Mutating an antibody Fv against a DUF2750 domain-containing protein

The target was a DUF2750 domain-containing protein from Alteromonadales.

Target sequence: MRKISENDVQNFIKPYIGKVVSRVRQGHGSAIFLEVDDLTIMIEWSWRVEKGNEIAFGSWSDSSMFKSYLDTLHGLFISNISFQSRLPEVVVELSGNTWVCSFSTVEGDPEWALITPSNTLLSKSGFLAFE

Starting Fv, with each chain numbered sequentially: VH: QVQLQQSGADLVRPGASVKLSCTASGFTITPYWMHWVKQRPEQGLEWIGRILPAIGRTKYAPKFQDKATLTADTSSNTAYLQLSSLTSEDTAVYYCGRELDAISWGQGTTLTVSS VL: DIVMTQSQKLMSTSVGDRVSITCKASQIVGNEVAWYQQKPGQSPKPLIYLASTRDTGVPDRFTGSGSGTDFTLTINNVQSDDLADYFCLQSYGYPATFGAGTKLELK

Predicted starting complex, target first:
């Protein structure tokens, strides 16, 4: 496992600050994918979207509304990407007072990934790691 | 032109192993779940598993846990299905697919296991 | 495993007809159902994903409906080119599972 620094993480994230969400897709296992330039943000199973001080929708929301809910993320831009909890979860801060948050509830490592053509940032064995 | 090109038909003996390939053109497999399914006339379509090529993360149907191994090589833009300890029950057409909104499948590979 | 039941294995129809193919899940799968068309010797082709959204290039005479456990693929104004097997797929749970298929033939 490659040891990473806070600077390594910031250098990975920085090119995507201010970039727009060009596509939102739903995948197997209630996954959500946000495409931003050549970055793909993938969160499996349990996630939520916060708007202001409320949960706007999430992985358990009414499926009949999912397309309209996901469409609300299209065109927003990334303000920040941060990490929280002892086993790191990802928080994607978007414009429009909007946050996309992972809350993994399945055995193993938290199942989110930030995927670029050169490498991938993920949560593994209690740490942020590149692969 | 988005396409998945699968390896050609293969005839193998029982007990052997085989590695089927699925090469993408027109997109990179790296950020997509790549699925594999098995199709037999009497058994229909059965999901084998999926892989996220960026990190090699896999999920398998329990039935295939000890039969199938999914791998991917992002540098060659190719996903692989390895089947071990082949028996006549493994005779089937195997499809790989990219999950974008829907799953789009390759042309399939016919595997025949015969003594 | 979640069982996807297509109760009709064979349906006979005529050009111009309206046909409805059903698929029932053994438990709630939300909207995570897709429909596939497969002709002899060909790979399955996606028609519908997320229960009701047509894949790119699919004619609007194909519509999907339903949520939860009961799903329907409707083909309006059936064409001879629509002769095929039709499968539902749920992708909510692990493993993903397919229906056994419904064969559509012309009278």
């Amino acid at each position: 496992m490659r040891k990473i620094s806070e600077n390594d993480v910031q250098n990975f994230i920085k090119p995507y600050i201010g970039k727009v969400v060009s596509r939102v897709r739903q995948g197997h296992g209630s996954a959500i994918f946000l495409e931003v330039d050549d970055l793909t943000i993938m969160i499996e199973w349990s996630w939520r979207v916060e708007k202001g001080n409320e949960i706007a929708f999430g992985s358990w929301s009414d499926s009949s509304m999912f397309k309209s809910y996901l469409d609300t993320l299209h065109g927003l831009f990334i303000s920040n990407i941060s990490f929280q909890s002892r086993l790191p979860e990802v928080v994607v801060e978007l414009s429009g007072n909007t946050w996309v948050c992972s809350f993994s509830t399945v055995e193993g490592d938290p199942e989110w990934a930030l995927i670029t053509p050169s490498n991938t940032l993920l949560s593994k064995s209690g740490f942020l790691a590149f692969e | 032109q988005v396409q998945l090109q699968q390896s050609g038909a293969d005839l193998v003996r029982p007990g052997a192993s085989v590695k089927l390939s699925c090469t993408a053109s027109g997109f990179t497999i790296t950020p997509y779940w790549m699925h594999w399914v098995k199709q037999r006339p009497e058994q229909g379509l059965e999901w084998i598993g999926r892989i996220l090529p960026a990190i090699g993360r896999t999920k398998y149907a329990p039935k295939f846990q000890d039969k199938a191994t999914l791998t991917a090589d992002t540098s060659s833009n190719t996903a692989y299905l390895q089947l071990s300890s082949l028996t006549s029950e493994d005779t089937a057409v195997y499809y790989c697919g990219r999950e974008l909104d829907a799953i789009s499948w390759g042309q399939g590979t016919t595997l025949t296991v015969s003594s | 495993d979640i069982v996807m039941t297509q109760s009709q294995k064979l349906m006979s129809t005529s050009v111009g007809d309206r046909v409805s193919i059903t698929c029932k899940a053994s438990q709630i799968v939300g909207n995570e159902v897709a429909w596939y068309q497969q002709k002899p010797g060909q790979s399955p082709k996606p028609l519908i994903y997320l229960a009701s959204t047509r894949d790119t290039g699919v004619p609007d005479r194909f519509t999907g409906s339903g949520s939860g456990t009961d799903f329907t693929l409707t083909i309006n104004n059936v064409q001879s080119d629509d002769l095929a097997d039709y499968f539902c797929l749920q992708s909510y749970g692990y493993p993903a599972t397919f229906g056994a298929g419904t064969k559509l033939e012309l009278k």

All structures and binding effects described here were predicted by computation, and none was measured in a laboratory.

Round 1 combined light-chain G30Y in CDR-L1 with light-chain A96G in CDR-L3. G30 had grazed target S63, and A96 had grazed target H28. Carrying both mutations, the binder was predicted to bind far worse than the running best, still the starting design. Y30 rested against S63, while G96 kept no steady contact. Losing a glycine can strain a loop and adding one can loosen it, but this round could not separate the two effects.

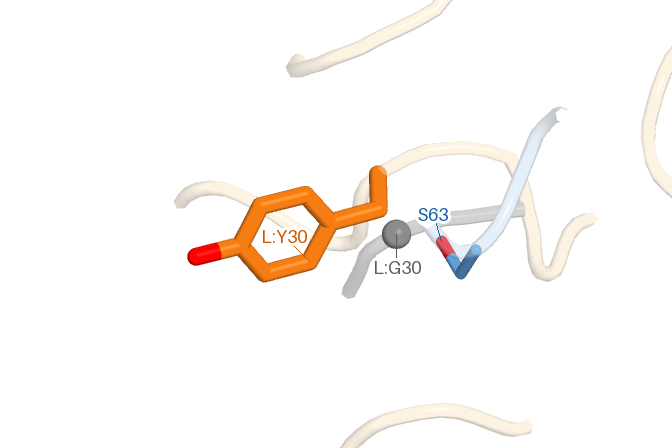
Light-chain G30Y beside target S63, with the old side chain in gray, the new one in orange and target residues in blue. Each close-up shows one of several predicted models, with close polar atoms joined by dashes; the text follows the consensus of the predictions, so the two can differ.

Round 2 paired heavy-chain K59L in CDR-H2 with heavy-chain L100F in CDR-H3. K59 had formed a salt bridge with target E111, and L100 had lain against target R23 and R25. The predictions made this pair a heavy loser for binding. L59 no longer engaged the target, whereas F100 touched the same arginines as the leucine had. Losing the charge partner of E111 was a plausible cause, although the bulkier phenylalanine may also have contributed.

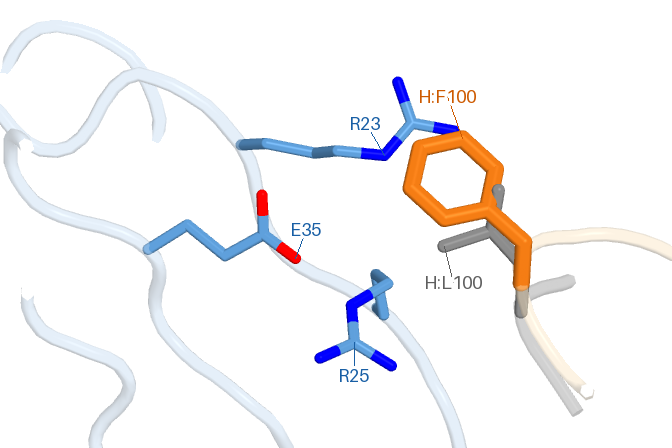
Heavy-chain L100F with target R23, R25 and E35.

Round 3 tested light-chain G30Y alone, replacing the glycine that lightly touched target S63. With the binder carrying this mutation, the complex was expected to be less stable. The tyrosine again leaned on S63, but a small polar serine offers an aromatic ring little to bury, and the loop may have needed the freedom of glycine. The loss was smaller than in round 1, suggesting that light-chain A96G had added to the damage there.

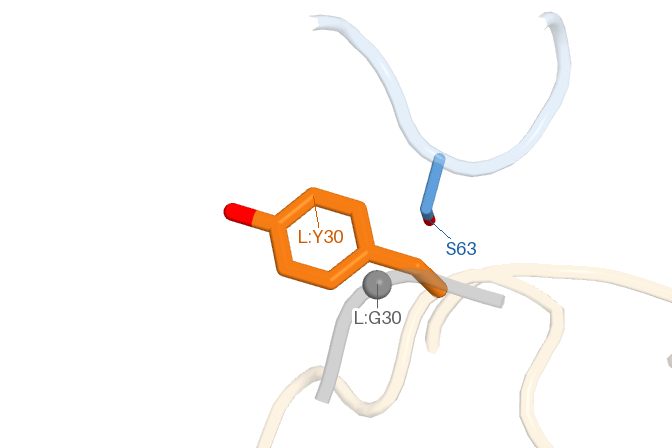
Light-chain G30Y next to target S63.

Round 4 introduced heavy-chain Y32A in CDR-H1, where the tyrosine had rested against target R25. With Y32A, the modelled association seemed to deteriorate. The alanine made no lasting contact, and neighboring heavy-chain P31 lost target T40 and I115, although light-chain E32 gained a hydrogen bond to the backbone of target S30. An aromatic ring suits the flat, charged end of an arginine, and this one probably also held its own loop in position.

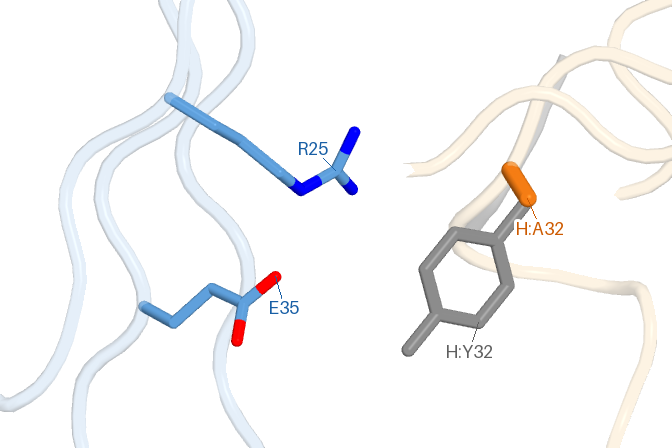
Heavy-chain Y32A with target R25 and E35.

Round 5 made light-chain G93D in CDR-L3. The glycine had hydrogen-bonded to target H28 through its backbone. For predicted binding, G93D was harmful. The aspartate did not hold on to the target, heavy-chain E99 lost its hydrogen bond to the H28 backbone, and heavy-chain P31 lost target I115. The added side chain may have altered a backbone shape that glycine allowed, disturbing the hold on H28 from both chains.

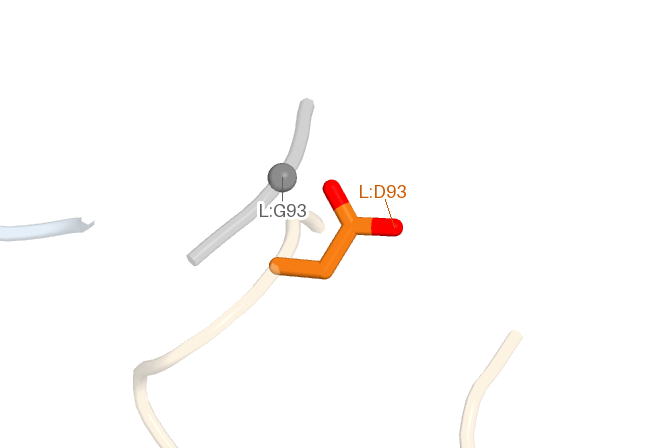
Light-chain G93D, with no target residue near enough to be drawn.

Round 6 combined heavy-chain P31N in CDR-H1 with heavy-chain L52P in CDR-H2. P31 had made a backbone hydrogen bond to target R25 and touched target T40 and I115, and L52 had also touched I115. Carrying these mutations, the binder was impaired in predicted binding relative to the running best. N31 kept R25 and T40, but neither new residue reached I115. Salt bridges from heavy-chain R57 to target E44 and from heavy-chain D101 to target R23 also disappeared. New contacts elsewhere, including heavy-chain W33 with target M42, apparently did not compensate. Uncovering the hydrophobic I115 probably contributed, though neither mutation was tested alone.

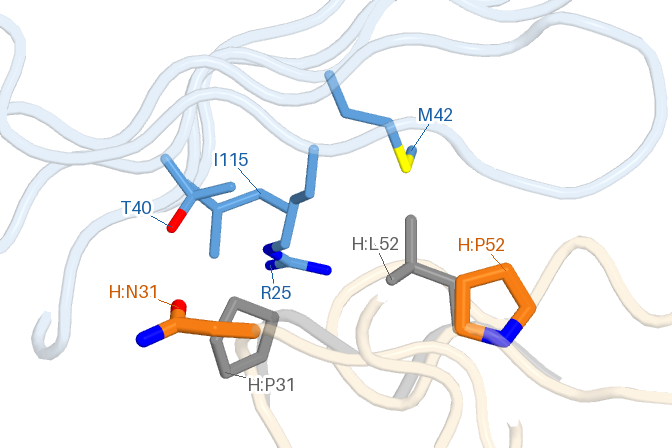
Heavy-chain P31N and L52P with target R25, T40, M42 and I115.

Round 7 paired heavy-chain A54M in CDR-H2 with light-chain Y94L in CDR-L3. A54 had sat against target I115, and Y94 had brushed target H28. The pair came out as a severe loser for predicted binding. The variant could not be placed reliably on the target, so there were no new contacts to interpret. Methionine may have been too long for the alanine's space, or the tyrosine may have mattered more than its light contact suggested.

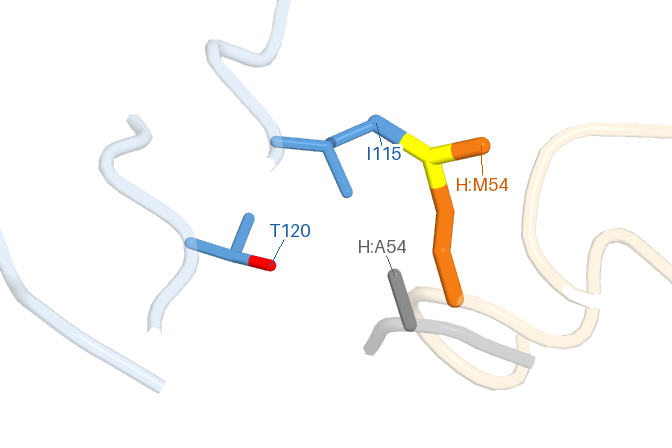
Heavy-chain A54M with target I115 and T120.

Round 8 brought together light-chain T53N in CDR-L2 and light-chain Y92K in CDR-L3. T53 had only skimmed target K67, and Y92 had been in loose contact with target H28, G29 and S30. Once the binder acquired both, the complex was predicted to be more stable, and this variant became the running best. N53 settled against K67, and K92 hydrogen-bonded to S30. Heavy-chain K59 also picked up target W45, while heavy-chain P31 lost target I115. Polar side chains with suitable reach seemed to fit these polar spots, but the gain belonged to the pair.

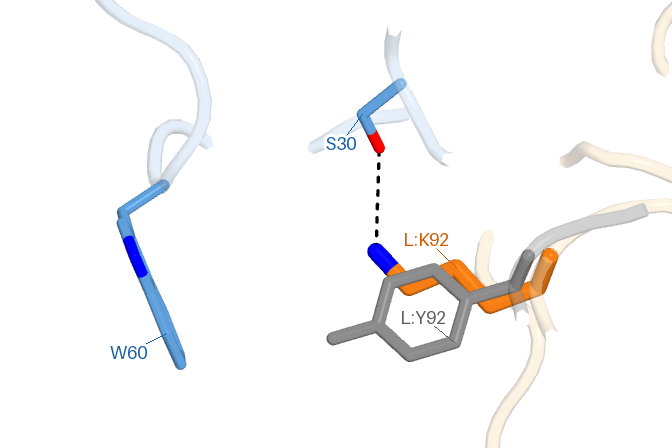
Light-chain Y92K with target S30 and W60.

Round 9 added heavy-chain D101Y in CDR-H3 to the new running best. D101 had formed a salt bridge with target R23. With D101Y, the computed association seemed to hold, and the mutation was not carried forward. The tyrosine lay against R23, and light-chain L50 gained contact with target Q26. Contact between the ring and the arginine may have roughly replaced the value of the charge pair.

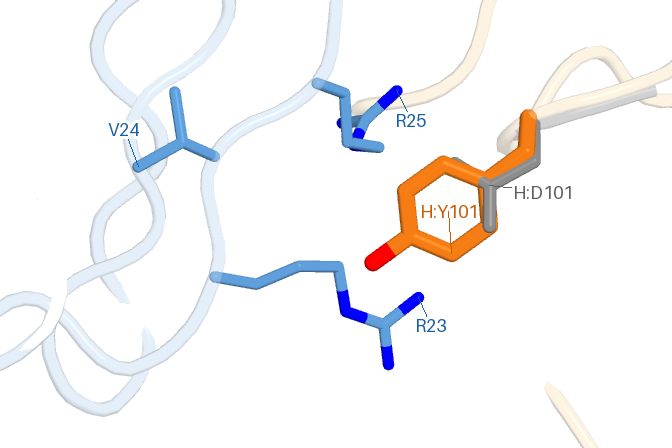
Heavy-chain D101Y with target R23, V24 and R25.

Round 10 combined heavy-chain T30V in CDR-H1 with light-chain Y94W. T30 had just reached target I115, and in the running best Y94 rested against target H28 and W45. For modelled binding, the combination was harmful. V30 only grazed target I115 and T116, and W94 had no steady contact. Heavy-chain W33 lost target H28, A31 and E44, despite gains elsewhere such as heavy-chain L52 reaching target M42. The larger ring may have unsettled the place where the two chains met around H28, although T30V could not be excluded as a cause.

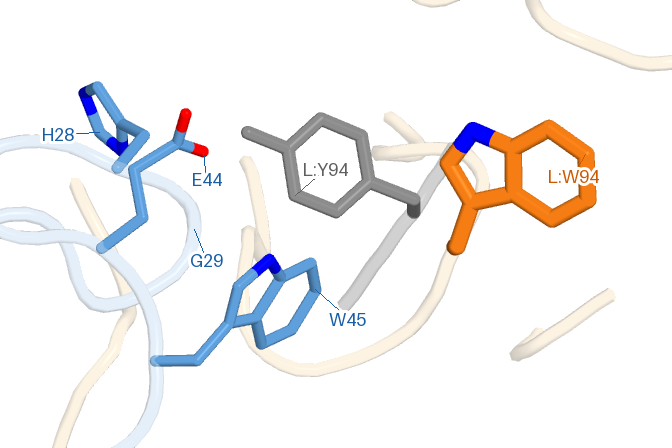
Light-chain Y94W with target H28, G29, E44 and W45.

Round 11 paired heavy-chain A54G with light-chain Y94L, replacing the alanine against target I115 and the tyrosine against target H28 and W45. Carrying both, the binder was predicted to be greatly impaired in binding relative to the running best. G54 exchanged the I115 contact for a backbone hydrogen bond to target T120, and L94 fell out of contact. Heavy-chain W33 lost the same partners as in round 10. That recurrence suggested that Y94 supported the surrounding interface in a way that neither leucine nor tryptophan reproduced.

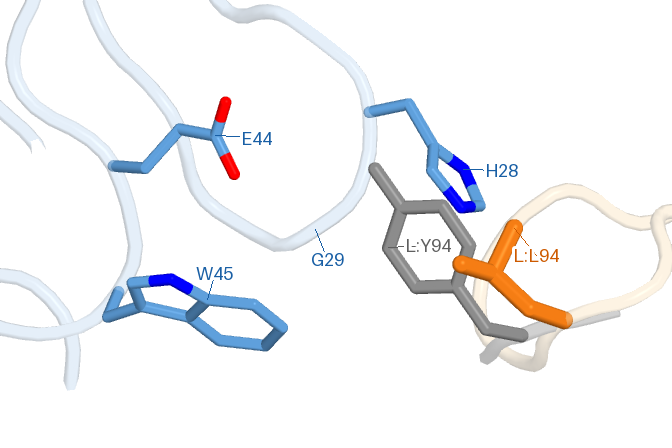
Light-chain Y94L with target H28, G29, E44 and W45.

Round 12 combined heavy-chain A54I with light-chain N31Q in CDR-L1. A54 had touched target I115, while N31 had hydrogen-bonded to the backbone of target S63 and rested on S63 and S64. The predictions marked this pair as a major loser for binding. No trustworthy binding arrangement emerged. Both mutations enlarged residues already in contact with the target, so crowding at either site was possible but unconfirmed.

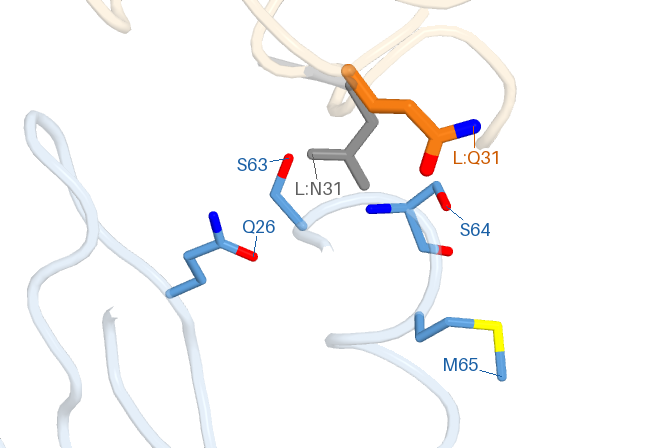
Light-chain N31Q, superimposed on the earlier design's pose, with target Q26, S63, S64 and M65.

Round 13 made heavy-chain I55E in CDR-H2. The isoleucine had lain against target T120 and L122. With the binder carrying I55E, the complex was expected to be less stable. The glutamate ended up near target E44, and heavy-chain K59 lost target W45. The mutation probably cost twice, giving up nonpolar contact and bringing like charges together.

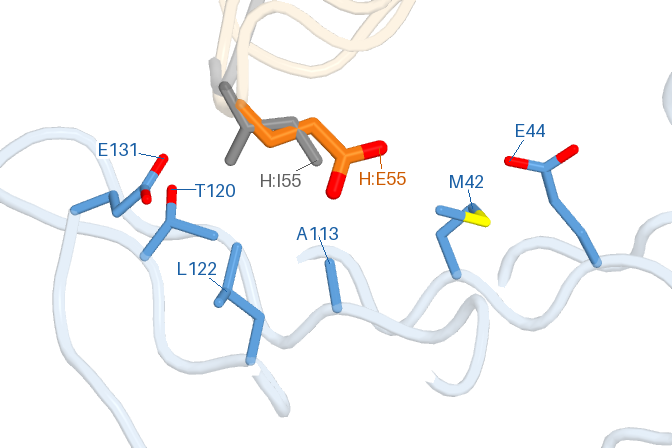
Heavy-chain I55E with target M42, E44, A113, T120, L122 and E131.

Round 14 paired heavy-chain A54L with light-chain V29Y in CDR-L1. A54 had sat against target I115, and V29 had marginal contact with target S63. With these mutations, the predicted association seemed to deteriorate sharply, and the position of the binder was again uncertain. Every variant that replaced A54, whether with a larger residue or with glycine, had fared much worse. This suggested a space sized for a methyl group, but each variant also carried a light-chain mutation that could have been responsible.

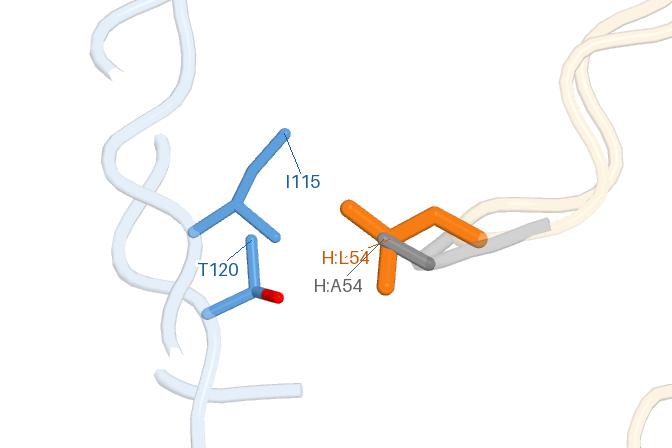
Heavy-chain A54L with target I115 and T120.

Round 15 combined heavy-chain L100D with light-chain E32K in CDR-L1. L100 had lain against target R23 and R25, and E32 had hydrogen-bonded to target S30. For predicted binding, the pair was beneficial, and the variant became the running best. D100 formed a salt bridge with R23, although it also sat near the like-charged target E35. K32 hydrogen-bonded to the backbone of target G27 and G29. Heavy-chain P31 regained target I115 and light-chain L50 gained target Q26, while light-chain S91 lost target H28 and light-chain K92 lost its bond to S30. An acid suits an arginine, and lysine can donate hydrogen bonds to backbone carbonyls, so either mutation or both could have supplied the gain.

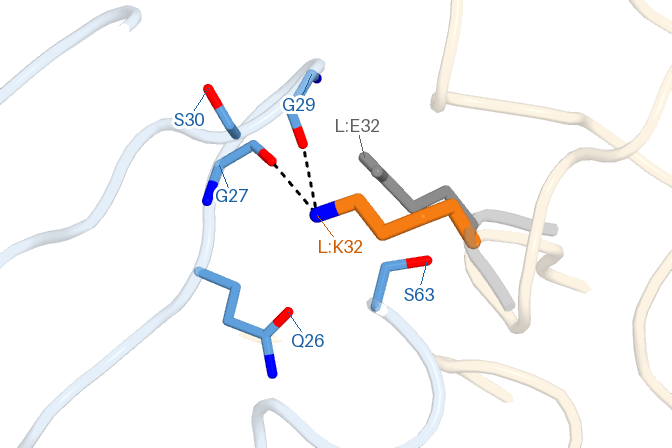
Light-chain E32K with target Q26, G27, G29, S30 and S63.

Round 16 made heavy-chain W33F in CDR-H1. The tryptophan had touched target G27, H28, A31, F33 and E44. Carrying W33F, the binder was improved in predicted binding relative to the running best, and the mutation was kept. The phenylalanine retained all those partners except E44. Heavy-chain H35 now touched target H28, heavy-chain R50 hydrogen-bonded to it, and heavy-chain L52 reached target M42. The smaller ring probably preserved the useful aromatic contact while letting its neighbors close in.

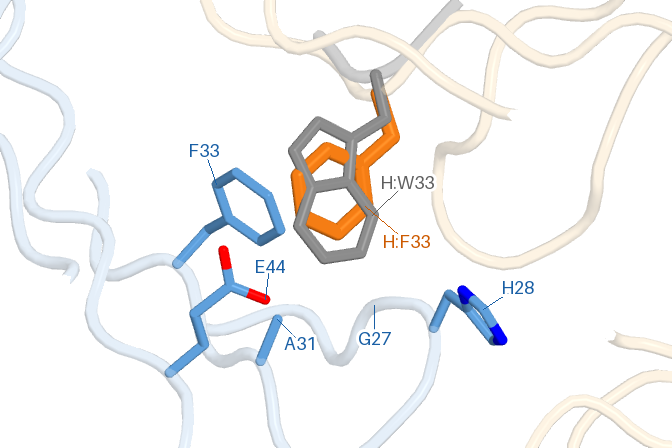
Heavy-chain W33F with target G27, H28, A31, F33 and E44.

That variant was the best overall, carrying heavy-chain W33F and L100D and light-chain E32K, T53N and Y92K. It was predicted to bind far better than the starting design, with a confidently modelled interface.

Final Fv: VH: QVQLQQSGADLVRPGASVKLSCTASGFTITPYFMHWVKQRPEQGLEWIGRILPAIGRTKYAPKFQDKATLTADTSSNTAYLQLSSLTSEDTAVYYCGREDDAISWGQGTTLTVSS VL: DIVMTQSQKLMSTSVGDRVSITCKASQIVGNKVAWYQQKPGQSPKPLIYLASNRDTGVPDRFTGSGSGTDFTLTINNVQSDDLADYFCLQSKGYPATFGAGTKLELK

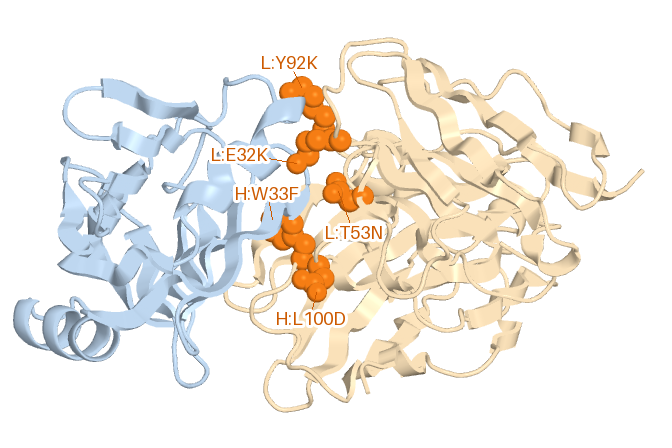
The final complex, with the target in pale blue, the binder in pale orange and side chains that differ from the start as orange spheres.

The predictions favored a close fit around target G27, H28 and G29. On the heavy chain, this meant phenylalanine rather than tryptophan at position 33, with H35, W47, R50 and E99 gathered around H28. On the light chain, it meant backbone hydrogen bonds from S91 and G93, lysine at position 32, and probably an unchanged Y94. Around these, the predictions favored acidic heavy-chain D100 and D101 facing target R23, with tyrosine tolerated at 101, and an aromatic heavy-chain Y32 against target R25. Basic heavy-chain R50, R57 and K59 matched target E44 and E111.

The target patch formed by M42, I115 and L122 was best served in the models by nonpolar heavy-chain P31, L52, A54 and I55, and the helical S64 and K67 by the compact polar light-chain N31 and N53. The predictions argued against an acid at heavy-chain 55, trimming heavy-chain Y32 to alanine, and the substitutions tried at light-chain G30 and G93. On the weaker evidence of paired mutations, they also argued against resizing heavy-chain A54, replacing light-chain Y94 or removing the charge of heavy-chain K59.